# Mutating a nanobody against a Neptuniibacter DUF3081 protein

The starting design is a 116-residue nanobody, and its target is a DUF3081 domain-containing protein from Neptuniibacter.

Target sequence: MYSEKELKVDLVKTLSVFNTVLDHGEKLSDGHYLYSGIQAKHDQDGYTLTLLDSQVTLNLFFHNKYQAQFERRSHFDEFLHKIERIYHKHH

Starting nanobody: EVQLVESGGGLVQAGGSLRLSCAASGSISNSLDIGWYRQAPGKQRVVVASIRYGNLIYYSNSVKGRFTISRDNAKNTVYLQMNSLKPEDTAVYYCWLGDVYQNDYWGQGTQVTVSS

The two are predicted to dock like this:
Amino acid sequence: MYSEKELKVDLVKTLSVFNTVLDHGEKLSDGHYLYSGIQAKHDQDGYTLTLLDSQVTLNLFFHNKYQAQFERRSHFDEFLHKIERIYHKHH
Amino acid sequence: EVQLVESGGGLVQAGGSLRLSCAASGSISNSLDIGWYRQAPGKQRVVVASIRYGNLIYYSNSVKGRFTISRDNAKNTVYLQMNSLKPEDTAVYYCWLGDVYQNDYWGQGTQVTVSS
């Protein structure tokens, strides 16, 4: 489990992509939205926002805190690359 | 640097309403999060309601359906309309803003007291 203490995530781009996945994504049977290889969800009240793929889970909290789960740094780098690609496609 | 000033607190009977205001000294349009916390005596400060980047609105379960958060970017002000107030809503209410540069700003707080 990694956090903002170990990682550098562009929260403006990442939150923008979260909204893009909700707006343009396909709603899956488990309630997640899927767009361009990235899934998004939030808890019922919107406290925790989550972006994930098959290898990475990124949880976003208040106060610019976040936690990521991944086995290899290359998986996280690929995940962030997908985030960047979606952001630039829509901006 | 943003300064936040709360107003609108006071003493109210259970079932009544109050409207809190939070005036910011700078623009709130670039906030990642802006909203309200409260702290009851002897308790931790907890989030009550927030407007999140992209206009996603959060309410804690204890206030959902009773409280409404809103903002007026032209006036750099965020509001909390509190209806159907209960004694357990008694707390100091703090305005809070997290900006795009990952800074947190807090107001001084306004007391809300709900009598039975």
């Amino acid at each position: 489990m990694y956090s903002e203490k170990e990682l550098k995530v562009d929260l403006v781009k990442t939150l923008s992509v979260f909204n893009t996945v909700l707006d343009h994504g396909e709603k899956l049977s488990d309630g997640h939205y899927l767009y361009s290889g990235i899934q998004a969800k939030h808890d019922q009240d919107g406290y925790t926002l989550t972006l994930l793929d098959s290898q990475v889970t990124l949880n976003l909290f208040f106060h610019n805190k976040y936690q990521a789960q991944f086995e290899r740094r290359s998986h996280f780098d690929e995940f962030l690359h997908k985030i960047e690609r979606i952001y630039h496609k829509h901006h | 640097e943003v300064q936040l000033v709360e107003s609108g607190g006071g003493l109210v009977q259970a079932g009544g309403s109050l409207r809190l205001s939070c005036a910011a000294s700078g623009s709130i349009s670039n906030s990642l999060d802006i909203g309200w916390y409260r702290q009851a005596p002897g308790k931790q400060r907890v989030v009550v309601a927030s407007i999140r980047y992209g206009n996603l609105i959060y309410y804690s379960n204890s206030v959902k359906g009773r409280f409404t958060i809103s903002r007026d970017n032209a006036k750099n002000t965020v509001y909390l309309q509190m209806n159907s107030l209960k004694p357990e809503d008694t707390a100091v209410y703090y305005c809070w803003l997290g900006d795009v540069y990952q800074n947190d700003y807090w107001g001084q707080g306004t007391q809300v007291t709900v009598s039975s």

Every structure and binding outcome here is computed, and none is measured. Numbering runs sequentially along each chain and follows no antibody scheme.

The nanobody's CDR2 loop spans a target helix, around Leu15 and Asn19, and a target loop, Asp45 to Tyr47. Target Phe62 and His63 sit against a surface formed by all three CDRs and the framework, while CDR3 also reaches target Val12 and Asn64. Each step mutates the working design, the best nanobody so far.

## Step 1

With arginine 52 to leucine in CDR2, is the nanobody predicted to hold on as well as before?

No, it is predicted to hold on less well. Arg52 hydrogen-bonds to the target backbone at Gly46, Tyr47 and Phe61 and packs against target Leu49 and Phe62. The variant has no reliable pose, but leucine's side chain cannot donate hydrogen bonds, which may explain the loss.

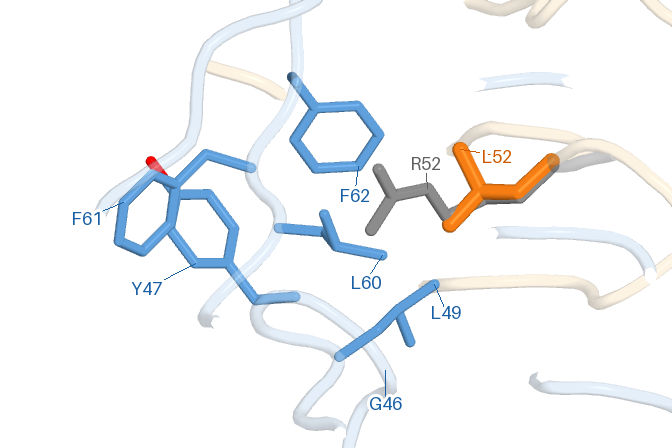
Arginine 52 to leucine, overlaid on the earlier pose near target Gly46, Tyr47 and Phe61, with the old side chain gray, the new one orange and the target blue. Each close-up shows one of several predicted models, with close polar atoms joined by dashes; the description keeps to bonds found in a majority of the models.

## Step 2

Is the nanobody a worse predicted binder after arginine 52 to serine and, in CDR3, aspartate 99 to tyrosine?

Yes, it is predicted to bind far worse, and its placement is uncertain. Serine is probably too short to reach arginine's backbone partners. Asp99 only grazes target Asn64, but its replacement could also contribute.

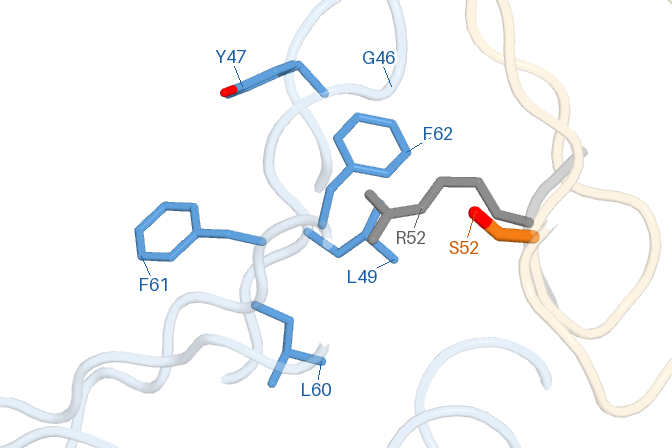
Arginine 52 to serine, overlaid on the earlier pose near target Gly46, Tyr47 and Phe61.

## Step 3

Do arginine 52 to histidine and tyrosine 53 to tryptophan strengthen predicted binding?

No, predicted binding gets much weaker, with no dependable pose. Histidine lacks arginine's reach, and tryptophan adds bulk where Tyr53 rests on target Leu15 and Ser16. Either could be responsible.

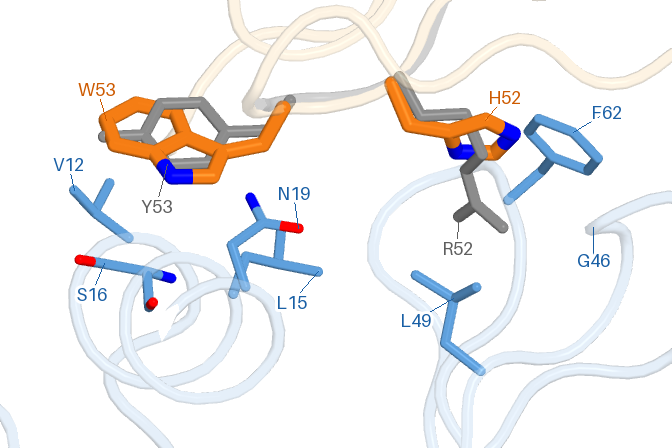
Arginine 52 to histidine and tyrosine 53 to tryptophan, overlaid on the earlier pose near target Leu15, Ser16 and Phe62.

## Step 4

Is arginine 52 to isoleucine enhancing, neutral or detrimental for predicted affinity?

Strongly detrimental in the model, which cannot settle on a pose. Like leucine, isoleucine offers only hydrocarbon, suggesting that packing against target Leu49 and Phe62 cannot replace arginine's hydrogen bonds.

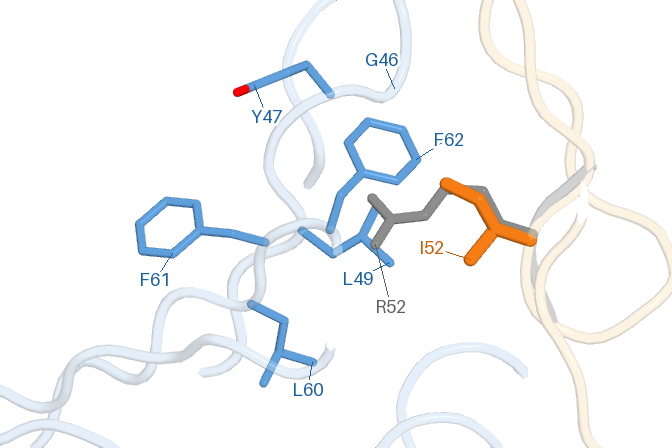
Arginine 52 to isoleucine, overlaid on the earlier pose near target Leu49 and Phe62.

## Step 5

With leucine 56 to tyrosine in CDR2 and glycine 98 to serine in CDR3, does the modelled nanobody hold on as well as before?

Yes, and it is predicted to hold on even better. Leu56 packs against target Leu49, whereas the longer tyrosine reaches Phe18 and Leu22, a hydrophobic patch on the target helix that plausibly suits a ring. Ser98 brushes target His63 and Asn64, where glycine has no steady contact, and the nanobody's Asp99 gains a backbone hydrogen bond to that asparagine. The credit cannot be divided, and both mutations enter the working design.

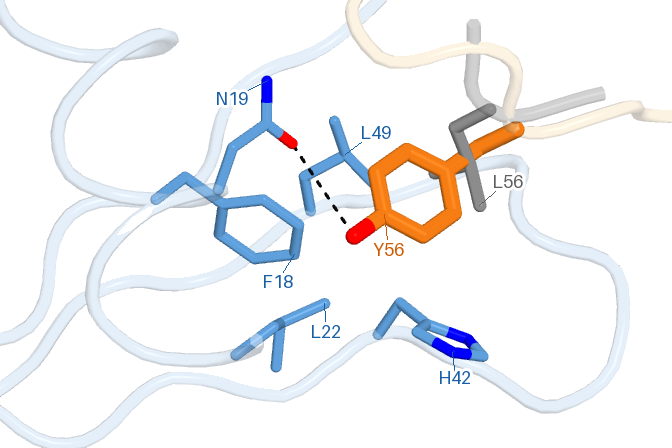
Leucine 56 to tyrosine beside target Phe18, Leu22 and Leu49.

## Step 6

Do arginine 52 to tyrosine and tyrosine 53 to phenylalanine make a worse predicted binder than the working design?

Yes, predicted binding is far worse, and the pose is unresolved. Position 53, against target Leu15, gives up only a hydroxyl. Losing Arg52's bonds to the target backbone seems the likelier cause, though this pair cannot establish that.

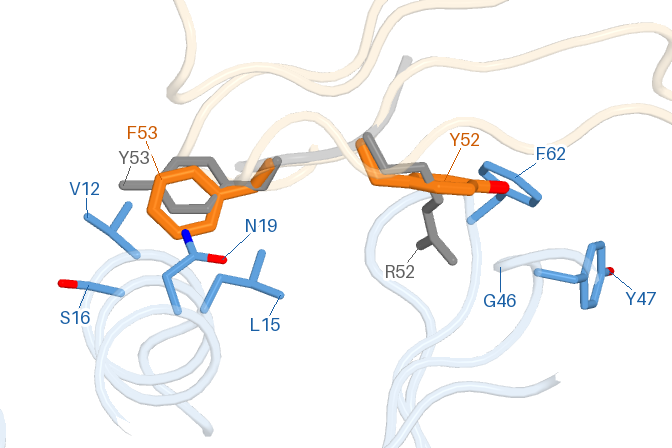
Arginine 52 to tyrosine and tyrosine 53 to phenylalanine, overlaid on the earlier pose near target Leu15, Tyr47 and Phe62.

## Step 7

Does valine 100 to tryptophan in CDR3 strengthen predicted binding?

No, predicted binding gets weaker. Both side chains pack against target Val12, so the larger ring finds no additional partner. The nanobody's Asn55 even gains a contact with target Asn19, leaving the decline unexplained.

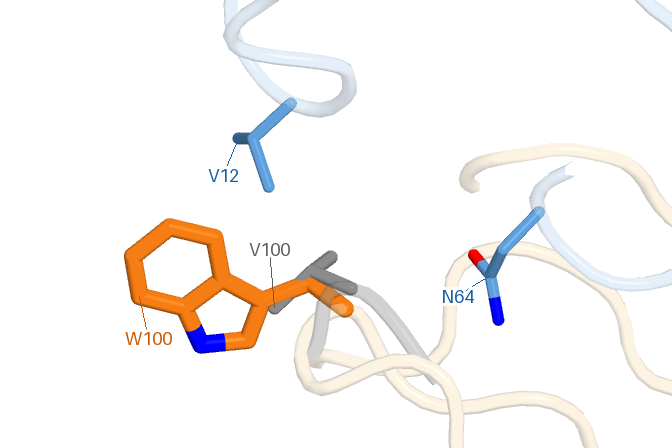
Valine 100 to tryptophan beside target Val12 and Asn64.

## Step 8

Are tyrosine 53 to valine and tyrosine 58 to histidine, both in CDR2, enhancing, neutral or detrimental for predicted affinity?

Detrimental, by prediction. Tyr53 touches target Leu15, and Tyr58 lies across target Asp45, Gly46, Tyr47 and Phe62. Both replacements are smaller, but without a trustworthy pose neither can be singled out.

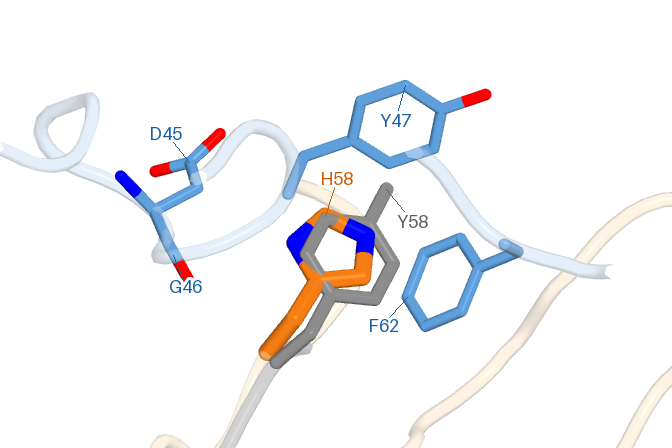
Tyrosine 58 to histidine, overlaid on the earlier pose near target Asp45, Tyr47 and Phe62.

## Step 9

With tyrosine 58 to leucine and, in CDR3, aspartate 104 to arginine, is the nanobody predicted to hold on as well?

No, its predicted hold is far weaker, and its position is unclear. Asp104 hydrogen-bonds to target His63, so arginine puts a long, positive donor in place of a short, negative acceptor. That may be the problem, although the ring lost at 58 could also matter.

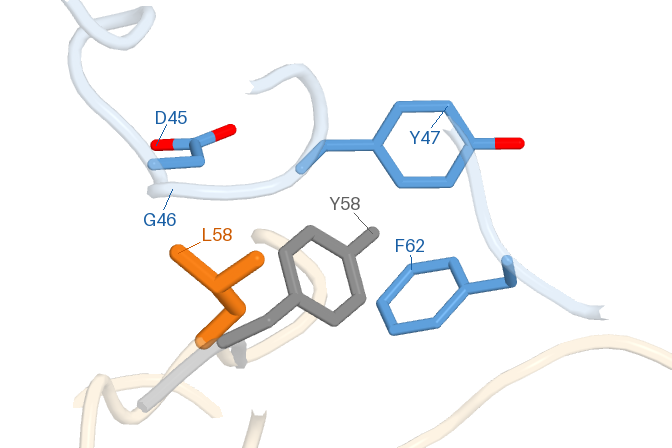
Tyrosine 58 to leucine, overlaid on the earlier pose near target Gly46, Tyr47 and Phe62.

## Step 10

Is the nanobody a worse predicted binder after tyrosine 58 to valine?

No, it is predicted to bind about the same. Valine keeps the contacts with target Gly46 and Tyr47 but loses Asp45 and Phe62, while the nanobody's Tyr56 gains a hydrogen bond to target His42. A ring at 58 therefore seems dispensable. With no clear gain, the working design keeps Tyr58.

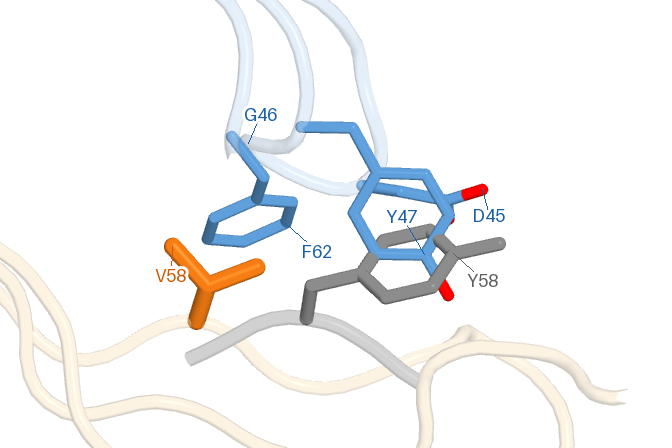
Tyrosine 58 to valine beside target Gly46 and Tyr47.

## Step 11

Does arginine 52 to tyrosine alone strengthen predicted binding?

No, predicted binding gets far weaker, so this mutation is enough to account for step 6. No convincing pose emerges, but a rigid ring with one hydroxyl probably cannot reproduce arginine's bonds to the target backbone at Tyr47 and Phe61.

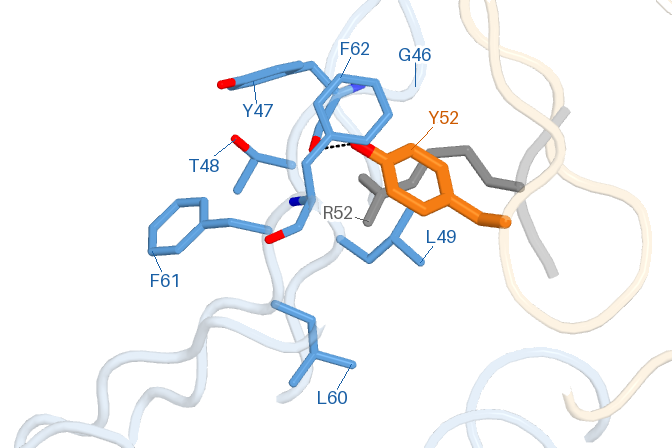
Arginine 52 to tyrosine beside target Tyr47, Phe61 and Phe62.

## Step 12

Is tyrosine 56 to aspartate enhancing, neutral or detrimental for predicted affinity?

Strongly detrimental, the model says, and the pose becomes uncertain. Tyr56 covers target Phe18 and Leu22. A short, charged side chain presumably suits this greasy patch much less than either tyrosine or the original leucine.

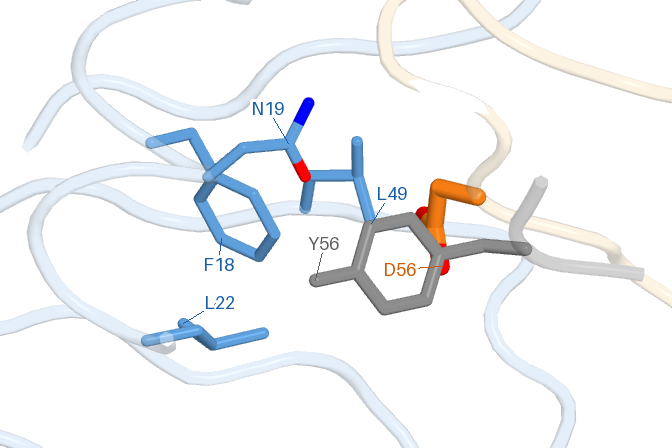
Tyrosine 56 to aspartate, overlaid on the earlier pose near target Phe18 and Leu22.

## Step 13

With aspartate 33 to glutamine in CDR1 and arginine 52 to glutamate, does the modelled nanobody hold on as well?

No, it is predicted to hold on less well, with no firm placement. Both original residues pack against target Phe62. Glutamate cannot donate hydrogen bonds to the target backbone as arginine does, which is a plausible cause, but glutamine's share is unknown.

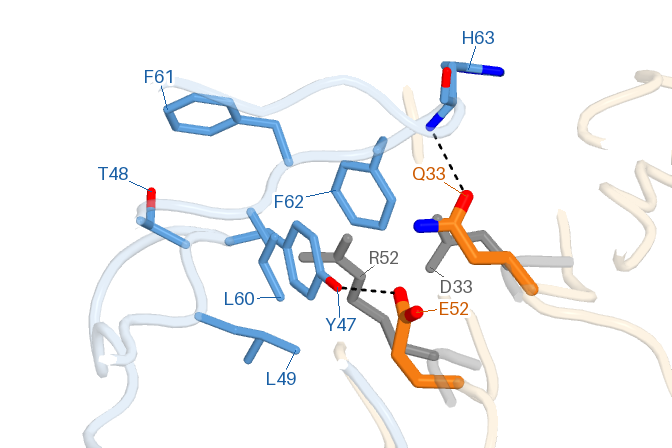
Arginine 52 to glutamate and aspartate 33 to glutamine, overlaid on the earlier pose near target Tyr47, Phe61 and Phe62.

## Step 14

Do aspartate 33 to methionine and tyrosine 53 to leucine make a worse predicted binder?

Yes, predicted binding is much worse. The original residues touch target Phe62 and Leu15, respectively, so hydrophobic replacements look chemically reasonable. The variant cannot be placed reliably, and the old contacts do not explain why.

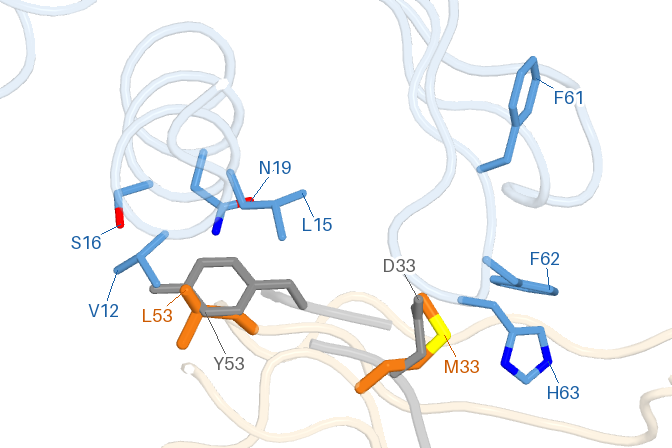
Tyrosine 53 to leucine and aspartate 33 to methionine, overlaid on the earlier pose near target Leu15 and Phe62.

## Step 15

Do isoleucine 57 to arginine in CDR2 and tryptophan 96 to asparagine in CDR3 strengthen predicted binding?

No, predicted binding weakens, and the pose is doubtful. Ile57 has no steady target contact, whereas Trp96 packs against target Phe62 and His63 and hydrogen-bonds to the latter. Losing that broad ring is the likelier cause, though it is not isolated.

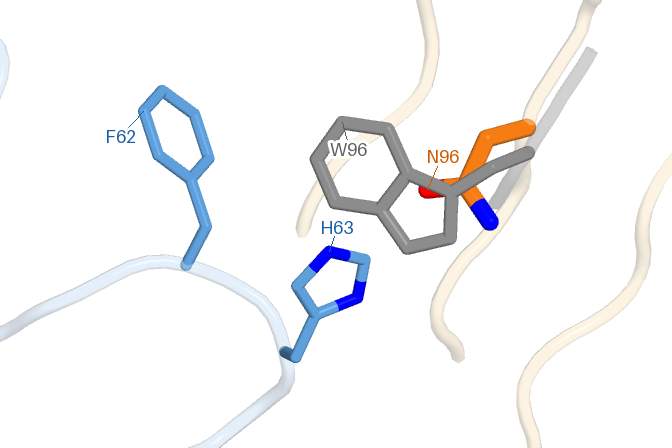
Tryptophan 96 to asparagine, overlaid on the earlier pose near target Phe62 and His63.

## Step 16

Taken together, are asparagine 55 to glycine, aspartate 99 to leucine and valine 100 to glutamine enhancing, neutral or detrimental for predicted affinity?

Enhancing, by prediction. Val100 packs only against target Val12. Glutamine nestles against target Asp10, Leu11 and Val12, hydrogen-bonding to Asp10 and to the backbone of the other two. Its amide seems well suited to the exposed backbone where the helix begins.

Leu99 keeps the backbone bond to target Asn64, and Gly55, in CDR2, just skims target Asn19. The nanobody's Tyr101 gains packing against target Lys8 and a backbone bond to Asn64, while its Gln102 stops packing against that asparagine. No mutation is tested alone, and all three join the working design.

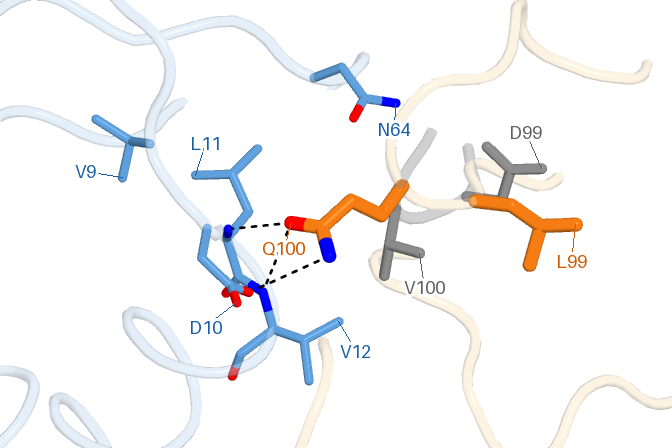
Valine 100 to glutamine and aspartate 99 to leucine beside target Asp10, Leu11, Val12 and Asn64.

## Step 17

With tyrosine 53 to phenylalanine and aspartate 104 to lysine, is the nanobody predicted to hold on as well?

No, its predicted hold is far weaker. Phe53 keeps the contacts tyrosine now makes, packing against target Val12, Leu15 and Ser16 with a backbone bond to Asn19. Lys104 still touches target His63 but loses the hydrogen bond, and the nanobody's Tyr101 loses its bond to target Asn64. Suspicion falls on the lysine.

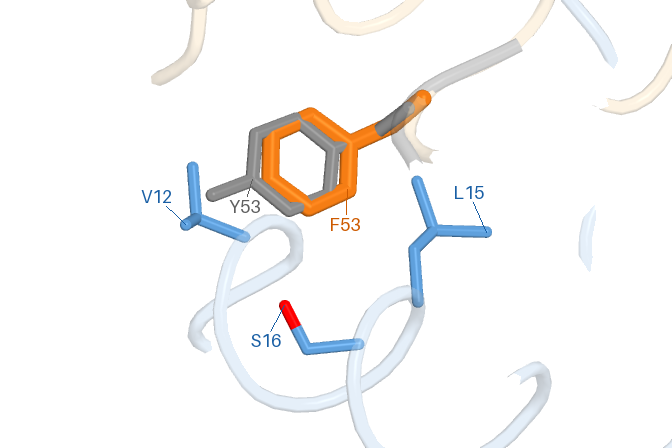
Tyrosine 53 to phenylalanine beside target Val12, Leu15 and Ser16.

## Step 18

Is the nanobody a worse predicted binder after aspartate 104 to lysine alone?

Yes, it is predicted to bind far worse, with no secure pose. Lysine is thus enough to account for step 17. Together with step 9, this suggests that target His63 favors an acceptor here over a positive charge.

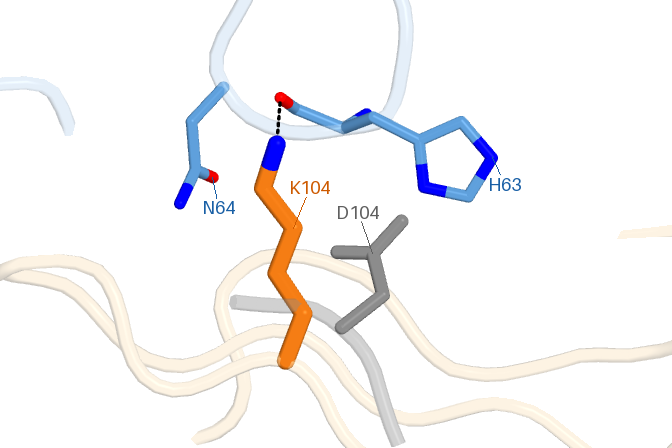
Aspartate 104 to lysine, overlaid on the earlier pose near target His63 and Asn64.

## Step 19

Does tyrosine 53 to alanine strengthen predicted binding?

Yes, it greatly strengthens predicted binding. Alanine still packs against target Val12 and Leu15, though it gives up Ser16 and the backbone bond to Asn19. Elsewhere, the nanobody's Leu32 reaches target Asn64, its Arg52 reaches target Leu15, and its Tyr58 hydrogen-bonds to target Asp45. Contacts between its Val47 and target Phe62, and its Tyr56 and target His42, disappear.

Removing the ring may let the nanobody settle more snugly against the helix. The earlier valine and leucine are bulkier than alanine and come with other mutations, so they do not contradict this reading. Alanine enters the working design.

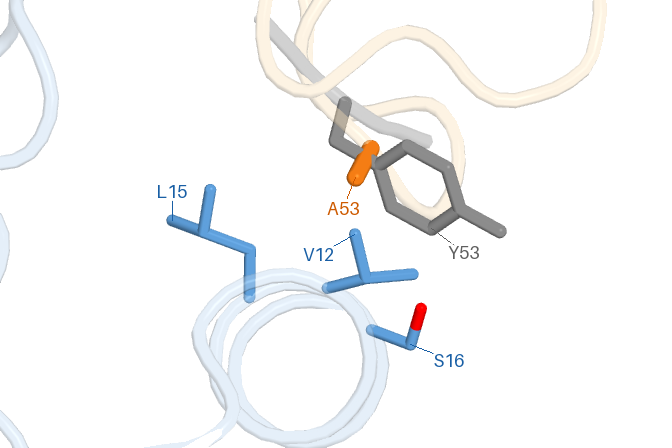
Tyrosine 53 to alanine beside target Val12, Leu15 and Ser16.

## What the predictions favor

The best design carries Ala53, Gly55, Tyr56, Ser98, Leu99 and Gln100. It is predicted to bind far better than the starting nanobody, and its interface is modelled with confidence.

Final nanobody: EVQLVESGGGLVQAGGSLRLSCAASGSISNSLDIGWYRQAPGKQRVVVASIRAGGYIYYSNSVKGRFTISRDNAKNTVYLQMNSLKPEDTAVYYCWLSLQYQNDYWGQGTQVTVSS

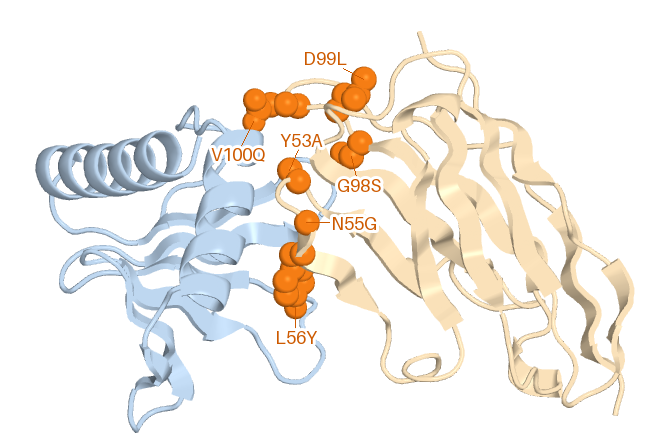
The final complex, with the target pale blue, the nanobody pale orange and the side chains that differ from the start as orange spheres.

At the center, the predictions favor arginine at nanobody position 52, bonding to the target backbone at Phe61 while packing against Leu49 and Phe62. Target His63 is best served by the nanobody's Asp104 as a hydrogen-bond partner, with Trp96, Tyr37 and Trp106 packed around it.

Along the target helix, the model favors a small alanine at nanobody position 53 against Val12 and Leu15, and tyrosine at 56 over Phe18 and Leu22. Glutamine at 100 appears to suit the start of the helix, although its benefit is seen only alongside other mutations. Position 58 is more forgiving and accepts valine as well as tyrosine.

The predictions argue against replacing Arg52, or placing a positive charge at nanobody position 104, aspartate at 56 or tryptophan at 100.